The target was the (+)RNA virus helicase C-terminal domain of polyprotein P1234 from Venezuelan equine encephalitis virus.

Target sequence: SISRRCTKSVTSVVSTLFYDKRMRTTNPKETKIVIDTTGSTKPKQDDLILTCFRGWVKQLQIDYKGNEIMTAAASQGLTRKGVYAVRYKVNENPLYAPTSEHVNVLLTRTEDRIVWKTLAGDPWIKILTAKYPGNFTATIEEWQAEHDA

Starting minibinder sequence: QTLAELDAELERLHEQISRLADDYIESGMSKEAAEEFFRKAMKVEKKQERVFRRFVRVFEAEEAAADADQ

Folding the sequences together gives this model.
Amino acid sequence: SISRRCTKSVTSVVSTLFYDKRMRTTNPKETKIVIDTTGSTKPKQDDLILTCFRGWVKQLQIDYKGNEIMTAAASQGLTRKGVYAVRYKVNENPLYAPTSEHVNVLLTRTEDRIVWKTLAGDPWIKILTAKYPGNFTATIEEWQAEHDA
Amino acid sequence: QTLAELDAELERLHEQISRLADDYIESGMSKEAAEEFFRKAMKVEKKQERVFRRFVRVFEAEEAAADADQ
């Protein structure tokens, strides 16, 4: 399949995980997926806040007042400039497996910015970042420089 | 089973899969290590999924009861 939305970095990960390396993109952007396990990032005002478990939406509305907020499932078919995905707890592990359809949707809503705020020690993130290092921002300094510009 | 008890069980299962992931990464992530990791992790994931479905069921029942009290 051919995406017009997803960045090259997102396409590389998603194509491998879900599409047998056959997904391509016409979007020229190479913006990497930012992983935040320390809480050092903040969403931009126009970022769509996503989570996989509906039970956290009320708390997200408190923590990220002013942003558009929904579950990954509810976001199907939408396109946004930036996505800020939030995982609050370990109890959601089954929703965040790398082959999960929730993860596929969560990663593919953005045309550009994507931050994945998660837990220190998230087992799936550790594996993904070790396996696909070129598709993720490695340090907070790289993320900060991109956002300061 | 309460939400707190289900949450604690999910945290214990998370610790198991987290150790498996660490072992896999430390082993160098060979094809053989990947097969072993996924075999072991699938067993834990199946239990996680079953416990998580119970958590969701209880969570939604409590949410519905709270809404009825308003």

All structures and outcomes described here came from computational prediction, and none was measured.

## Step 1: I17M

Ile17, in the binder's first helix, rested against target Pro123 and Trp124. The swap I17M left predicted binding essentially unchanged. Met17 kept the contact with Pro123 but no longer reached Trp124, which suggested some tolerance for a different hydrophobic side chain of similar size. The starting design remained the parent sequence, meaning the best design so far and the basis for the next step.

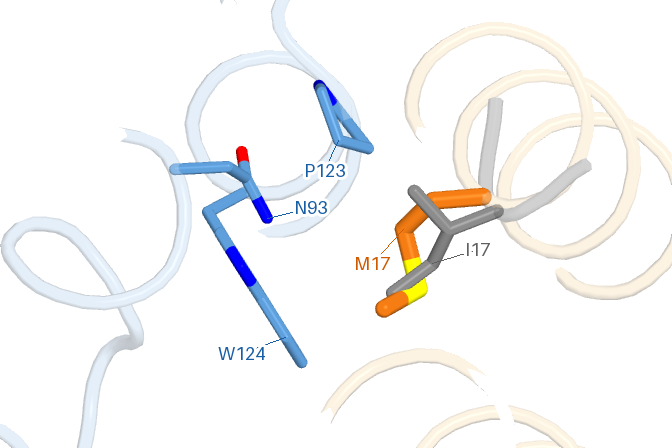
The I17M swap beside target Asn93, Pro123 and Trp124, with the old side chain in gray, the new one in orange and target residues in blue. Each close-up shows one of several predicted models, with close polar atoms joined by dashes; the description keeps to bonds found in a majority of the models.

## Step 2: D7H

D7H replaced an aspartate early in helix 1 that formed a hydrogen bond with target Asn91. Predicted affinity fell, and the swap was discarded. His7 lay against Asn91 without that bond, and binder His14 also lost its hydrogen bond to target Asn93. The bulkier ring probably fitted less well among these polar loop residues than the short carboxylate had.

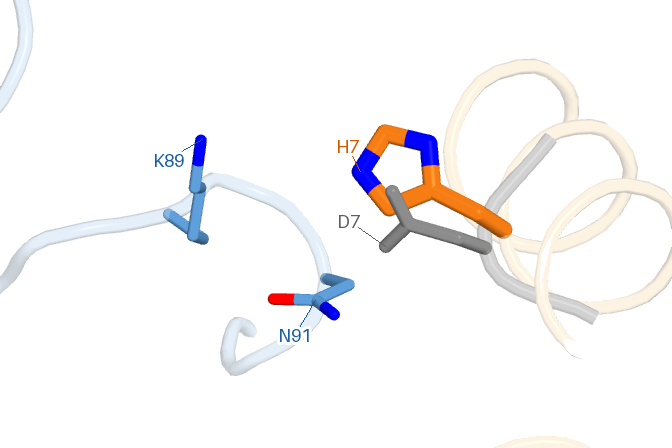
The D7H swap with target Lys89 and Asn91.

## Step 3: I17G/I25M/F59E

I17G/I25M/F59E altered both helices. In helix 1, Ile17 had touched target Pro123 and Trp124, and Ile25 had touched Lys126 and Ile127. In helix 2, Phe59 had lain against target Phe53 and Gly55.

The variant was a far poorer predicted binder and was not kept. It could not be placed reliably on the target, so its contacts were unknown. Glycine removes a side chain and tends to destabilize helices, while glutamate brought a charge to a nonpolar contact. Either could have contributed, but the effects of the swaps could not be separated.

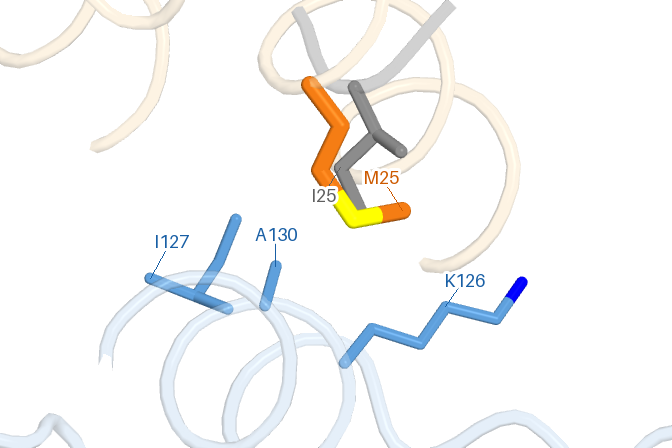
The I25M swap with target Lys126, Ile127 and Ala130.

## Step 4: A21G/F37M/F55S

Before A21G/F37M/F55S, Ala21 in helix 1 sat against target Pro123 and Ile127. In helix 2, Phe37 met target Trp124 and Ile127, and Phe55 met target Phe53.

The modelled interaction became weaker, so the parent sequence was retained. No dependable binding arrangement emerged. Removing aromatic rings from separate parts of the interface while adding a flexible glycine plausibly reduced hydrophobic packing, although no single swap could be held responsible.

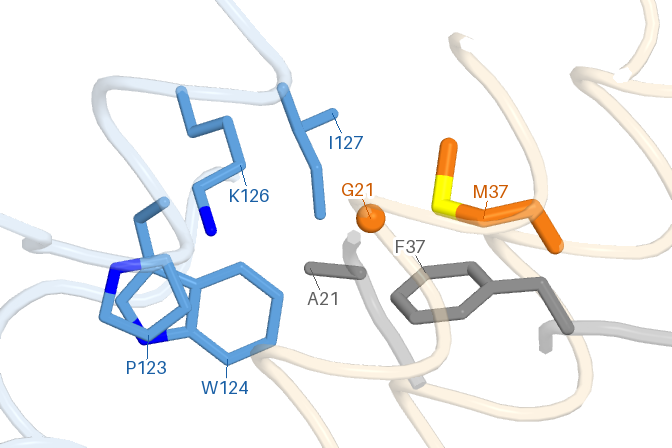
The F37M and A21G swaps with target Pro123, Trp124, Lys126 and Ile127.

## Step 5: E11K/D22N/F59V

E11K/D22N/F59V reversed the charge of Glu11, which leaned on target Val90, and neutralized Dsp22's side chain, the aspartate that formed a salt bridge with target Lys126. Alongside these helix 1 changes, it shortened Phe59, the helix 2 partner of target Phe53 and Gly55.

Predicted binding was weaker, and the swaps were dropped. The binder's position was too uncertain for contacts to be assigned. Loss of the salt bridge and loss of the aromatic ring were both possible causes that this step could not distinguish.

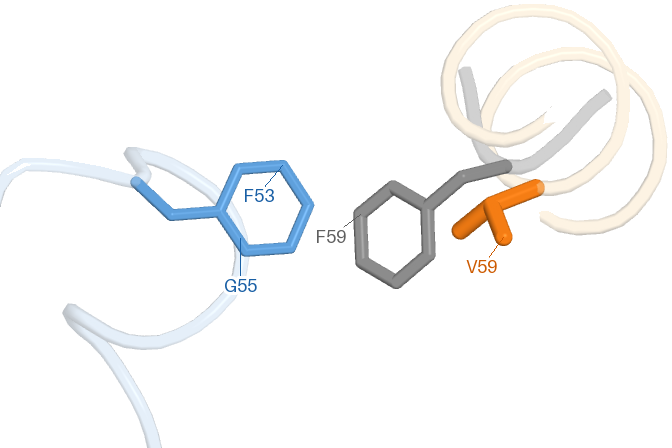
The F59V swap with target Phe53 and Gly55.

## Step 6: A4P

A4P introduced proline near the start of helix 1, where Ala4 had no consistent contact with the target. Predicted affinity stayed about level, and the parent sequence was unchanged. Pro4 did not engage the target either. Proline usually disrupts helices, but it was probably tolerated here because it lay in the first turn and outside the interface.

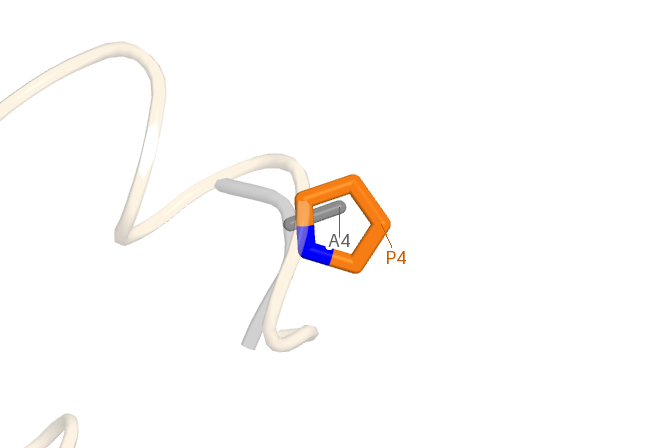
The A4P swap, with no target residue near enough to be drawn.

## Step 7: F59V

F59V was now made alone, removing the helix 2 ring that covered target Phe53 and Gly55. The result was a poorer predicted binder and was set aside. Val59 made no lasting target contact. Binder Glu60 also lost its salt bridge to target Arg54, and binder Ile17 lost touch with target Trp124. Valine seemed too short to reach this surface, and its detachment may have shifted the binder more widely.

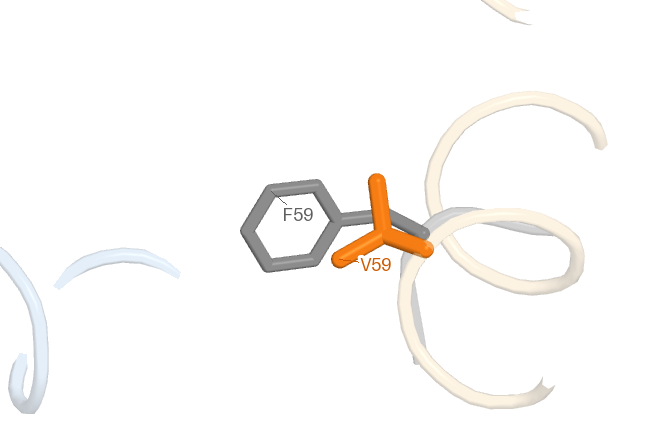
The F59V swap, with the old binder superimposed on the new pose and no target residue near enough to be drawn.

## Step 8: F55Y

F55Y added a hydroxyl group to a helix 2 ring that rested on target Phe53. The modelled interaction was about as strong as before, and the swap was not carried forward. Tyr55 preserved the Phe53 contact and formed a hydrogen bond with target Asn91. That bond may only have repaid the cost of drawing the polar groups away from water.

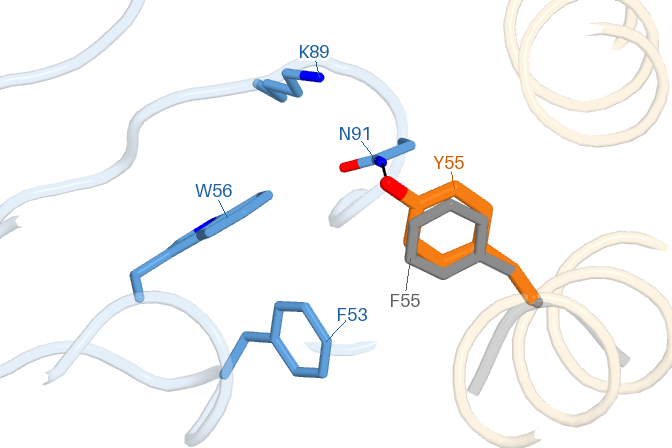
The F55Y swap with target Phe53, Trp56, Lys89 and Asn91.

## Step 9: E11D/F52Y/V56D

E11D/F52Y/V56D shortened Glu11, the helix 1 neighbour of target Val90, and changed two helix 2 residues. Phe52 had nestled among target Phe53, Asn91, Pro94 and Leu95, while Val56 had touched target Phe53.

Predicted affinity fell, leaving the parent sequence in place. The modelled complex was too uncertain to interpret. A hydroxyl at position 52 or a carboxylate at position 56 might have suited the largely nonpolar surroundings poorly, but neither swap was made alone.

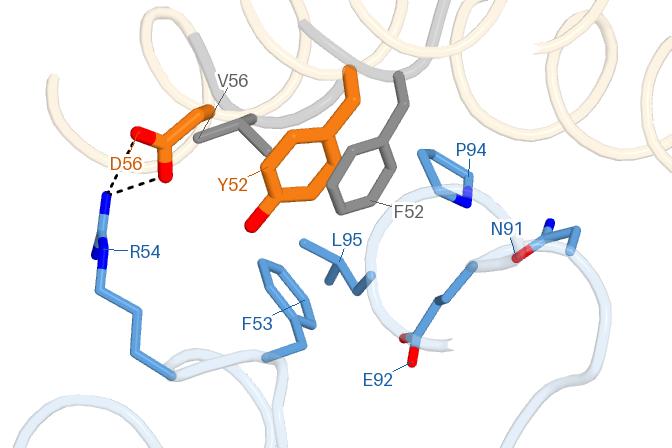
The F52Y and V56D swaps with target Phe53, Arg54, Asn91, Glu92, Pro94 and Leu95.

## Step 10: E11D

E11D by itself kept the charge of the helix 1 residue next to target Val90 but removed one methylene group. Predicted binding was weaker, and Glu11 was retained. Asp11 only grazed Val90, and binder Ile17 no longer met target Trp124. The reach of glutamate therefore appeared to matter, although the lower helix propensity of aspartate could also have played a part.

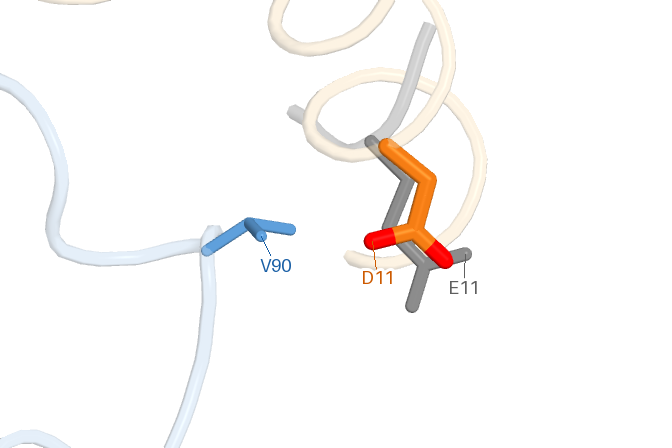
The E11D swap with target Val90.

## Step 11: F59D

F59D put a small acidic residue where the helix 2 phenylalanine had contacted target Phe53 and Gly55. The modelled interaction weakened, and the swap was rejected. Like valine before it, Asp59 had no persistent contact with the target. Since a nonpolar and a charged replacement both disengaged, the likely common cause was loss of the large, flat ring.

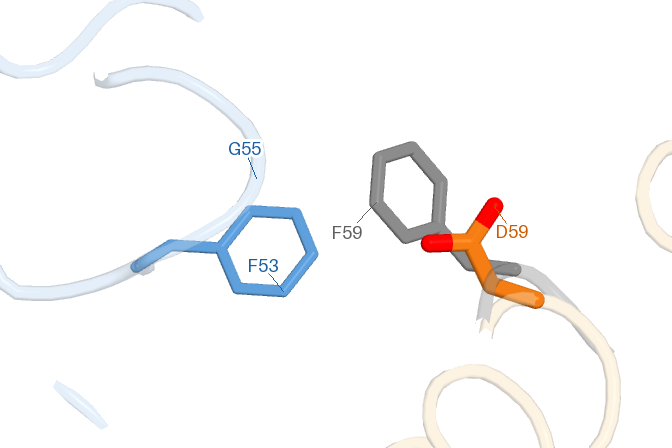
The F59D swap with target Phe53 and Gly55.

## Step 12: A21L

A21L enlarged the helix 1 side chain facing target Pro123 and Ile127. This variant was a poorer predicted binder than the parent sequence and was not adopted. Leu21 still touched both residues, but binder Ile17 and Phe37 separated from target Trp124, and binder Ile25 from target Ile127. Leucine probably acted as a wedge where alanine had let its neighbours approach closely.

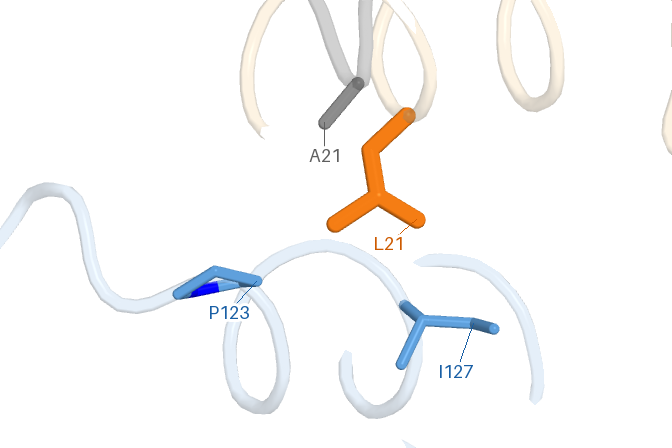
The A21L swap with target Pro123 and Ile127.

## Step 13: L10M/D22S/F55K

L10M/D22S/F55K changed Leu10 and Asp22 in helix 1, which respectively touched target Asn91 and paired with target Lys126. It also replaced Phe55, which faced target Phe53 from helix 2.

Predicted affinity fell, and none of the swaps was kept. Met10 reached target Asn91 and Pro94, and Lys55 stayed against Phe53 while forming a salt bridge with target Glu92, but Ser22 scarcely met Lys126. Elsewhere, binder Asp7 gained packing against Asn91, and binder Gln48 gained a hydrogen bond to target Asn93. However, the hydrogen bonds from binder His14 to Asn93 and from binder Ser18 to Lys126 disappeared, as did the contact of binder Phe52 with Asn91. The new interactions apparently did not compensate for those lost, though each swap's share was unresolved.

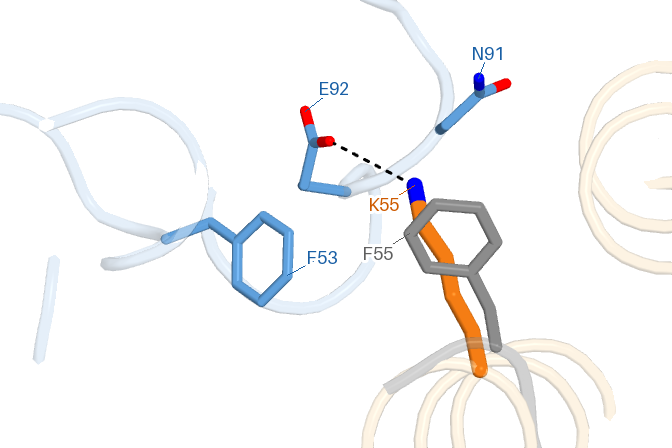
The F55K swap with target Phe53, Asn91 and Glu92.

## Step 14: Q48S

Q48S shortened a helix 2 glutamine that lay against target Pro94. Predicted binding was stronger, and the variant became the parent sequence. Ser48 made only marginal contact with Pro94, so added contacts did not explain the gain. A smaller side chain may have eased crowding or reduced the cost of confining a long, flexible polar residue.

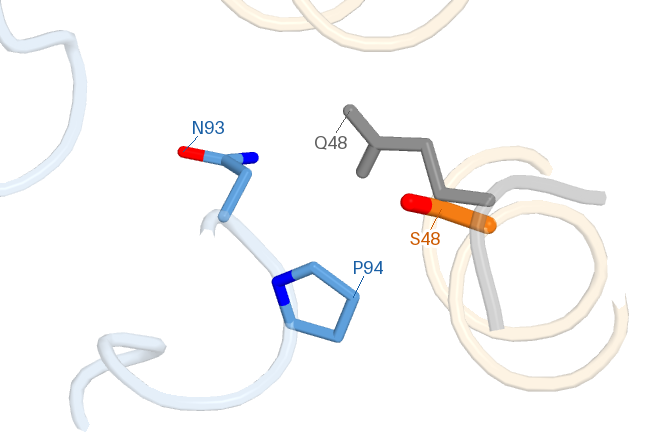
The Q48S swap with target Asn93 and Pro94.

## Step 15: A41Y/S48N/F55W

A41Y/S48N/F55W enlarged three helix 2 residues in the new parent sequence. Ala41 had made no regular target contact, Ser48 had brushed target Pro94, and Phe55 had rested on target Phe53.

Predicted affinity rose, and all three swaps were carried forward. Tyr41 reached target Trp124, Asn48 settled against Pro94, and Trp55 spanned target Phe53 and Trp56. Meanwhile, binder Asp7 lost its hydrogen bond to target Asn91, binder Phe52 its contact with Phe53, and binder Glu63 a salt bridge to target Lys58. Broader coverage of the target's aromatic residues plausibly outweighed these losses, but the gain could be assigned only to the combination.

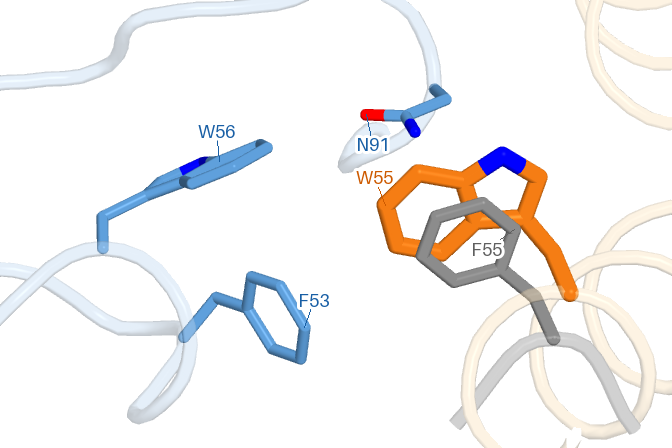
The F55W swap with target Phe53, Trp56 and Asn91.

## Step 16: M42R

M42R replaced a helix 2 methionine that had no sustained contact with the target. The variant was a better predicted binder, and the swap was kept. Arg42 made no consistent target contact either, and binder Ser18 lost its hydrogen bond to target Lys126, so the contacts did not account for the outcome. An indirect effect on helix stability or overall charge was possible.

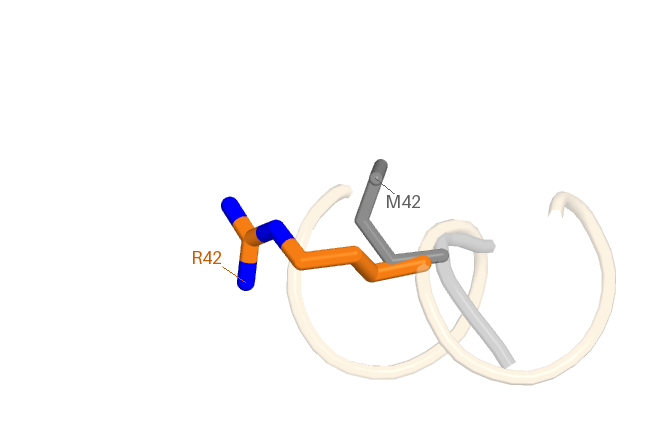
The M42R swap, with no target residue near enough to be drawn.

## Final design and target preferences

The best design came from step 16 and differed from the start by A41Y/M42R/Q48N/F55W. Its predicted binding was far stronger than that of the starting design, and its interface was modelled with confidence.

Final sequence: QTLAELDAELERLHEQISRLADDYIESGMSKEAAEEFFRKYRKVEKKNERVFRRWVRVFEAEEAAADADQ

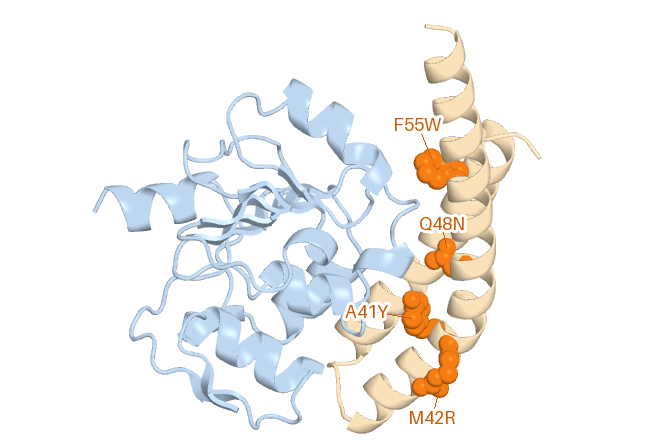
The whole final complex, with the target in pale blue, the binder in pale orange and the side chains that differ from the start as orange spheres.

The predictions favored a binder that covered two hydrophobic patches and the stretch between them. At target Pro123, Trp124 and Ile127, this meant a small Ala21 surrounded by the larger binder residues Ile17, Tyr24, Ile25, Phe37 and Tyr41. At target Phe53, Gly55 and Trp56, it meant aromatic rings at binder positions 55 and 59, with nonpolar Val56 alongside. Single swaps supported Ala21 and Phe59 directly, whereas Tyr41 and Trp55 were favored only as part of a combination.

Between the patches, target Val90 to Leu95 was met by binder Leu10, His14 and Phe52, with His14 hydrogen bonding to Asn93. Here the predictions preferred glutamate to aspartate at position 11 and a polar residue shorter than glutamine at position 48. Acidic binder residues Asp22, Glu60 and Asp67 completed the interface by pairing with target Lys126, Arg54 and Lys58, respectively.

The predictions argued against bulk at position 21, short side chains at position 59, histidine at position 7, and combinations that stripped hydrophobic contacts or placed charges on them.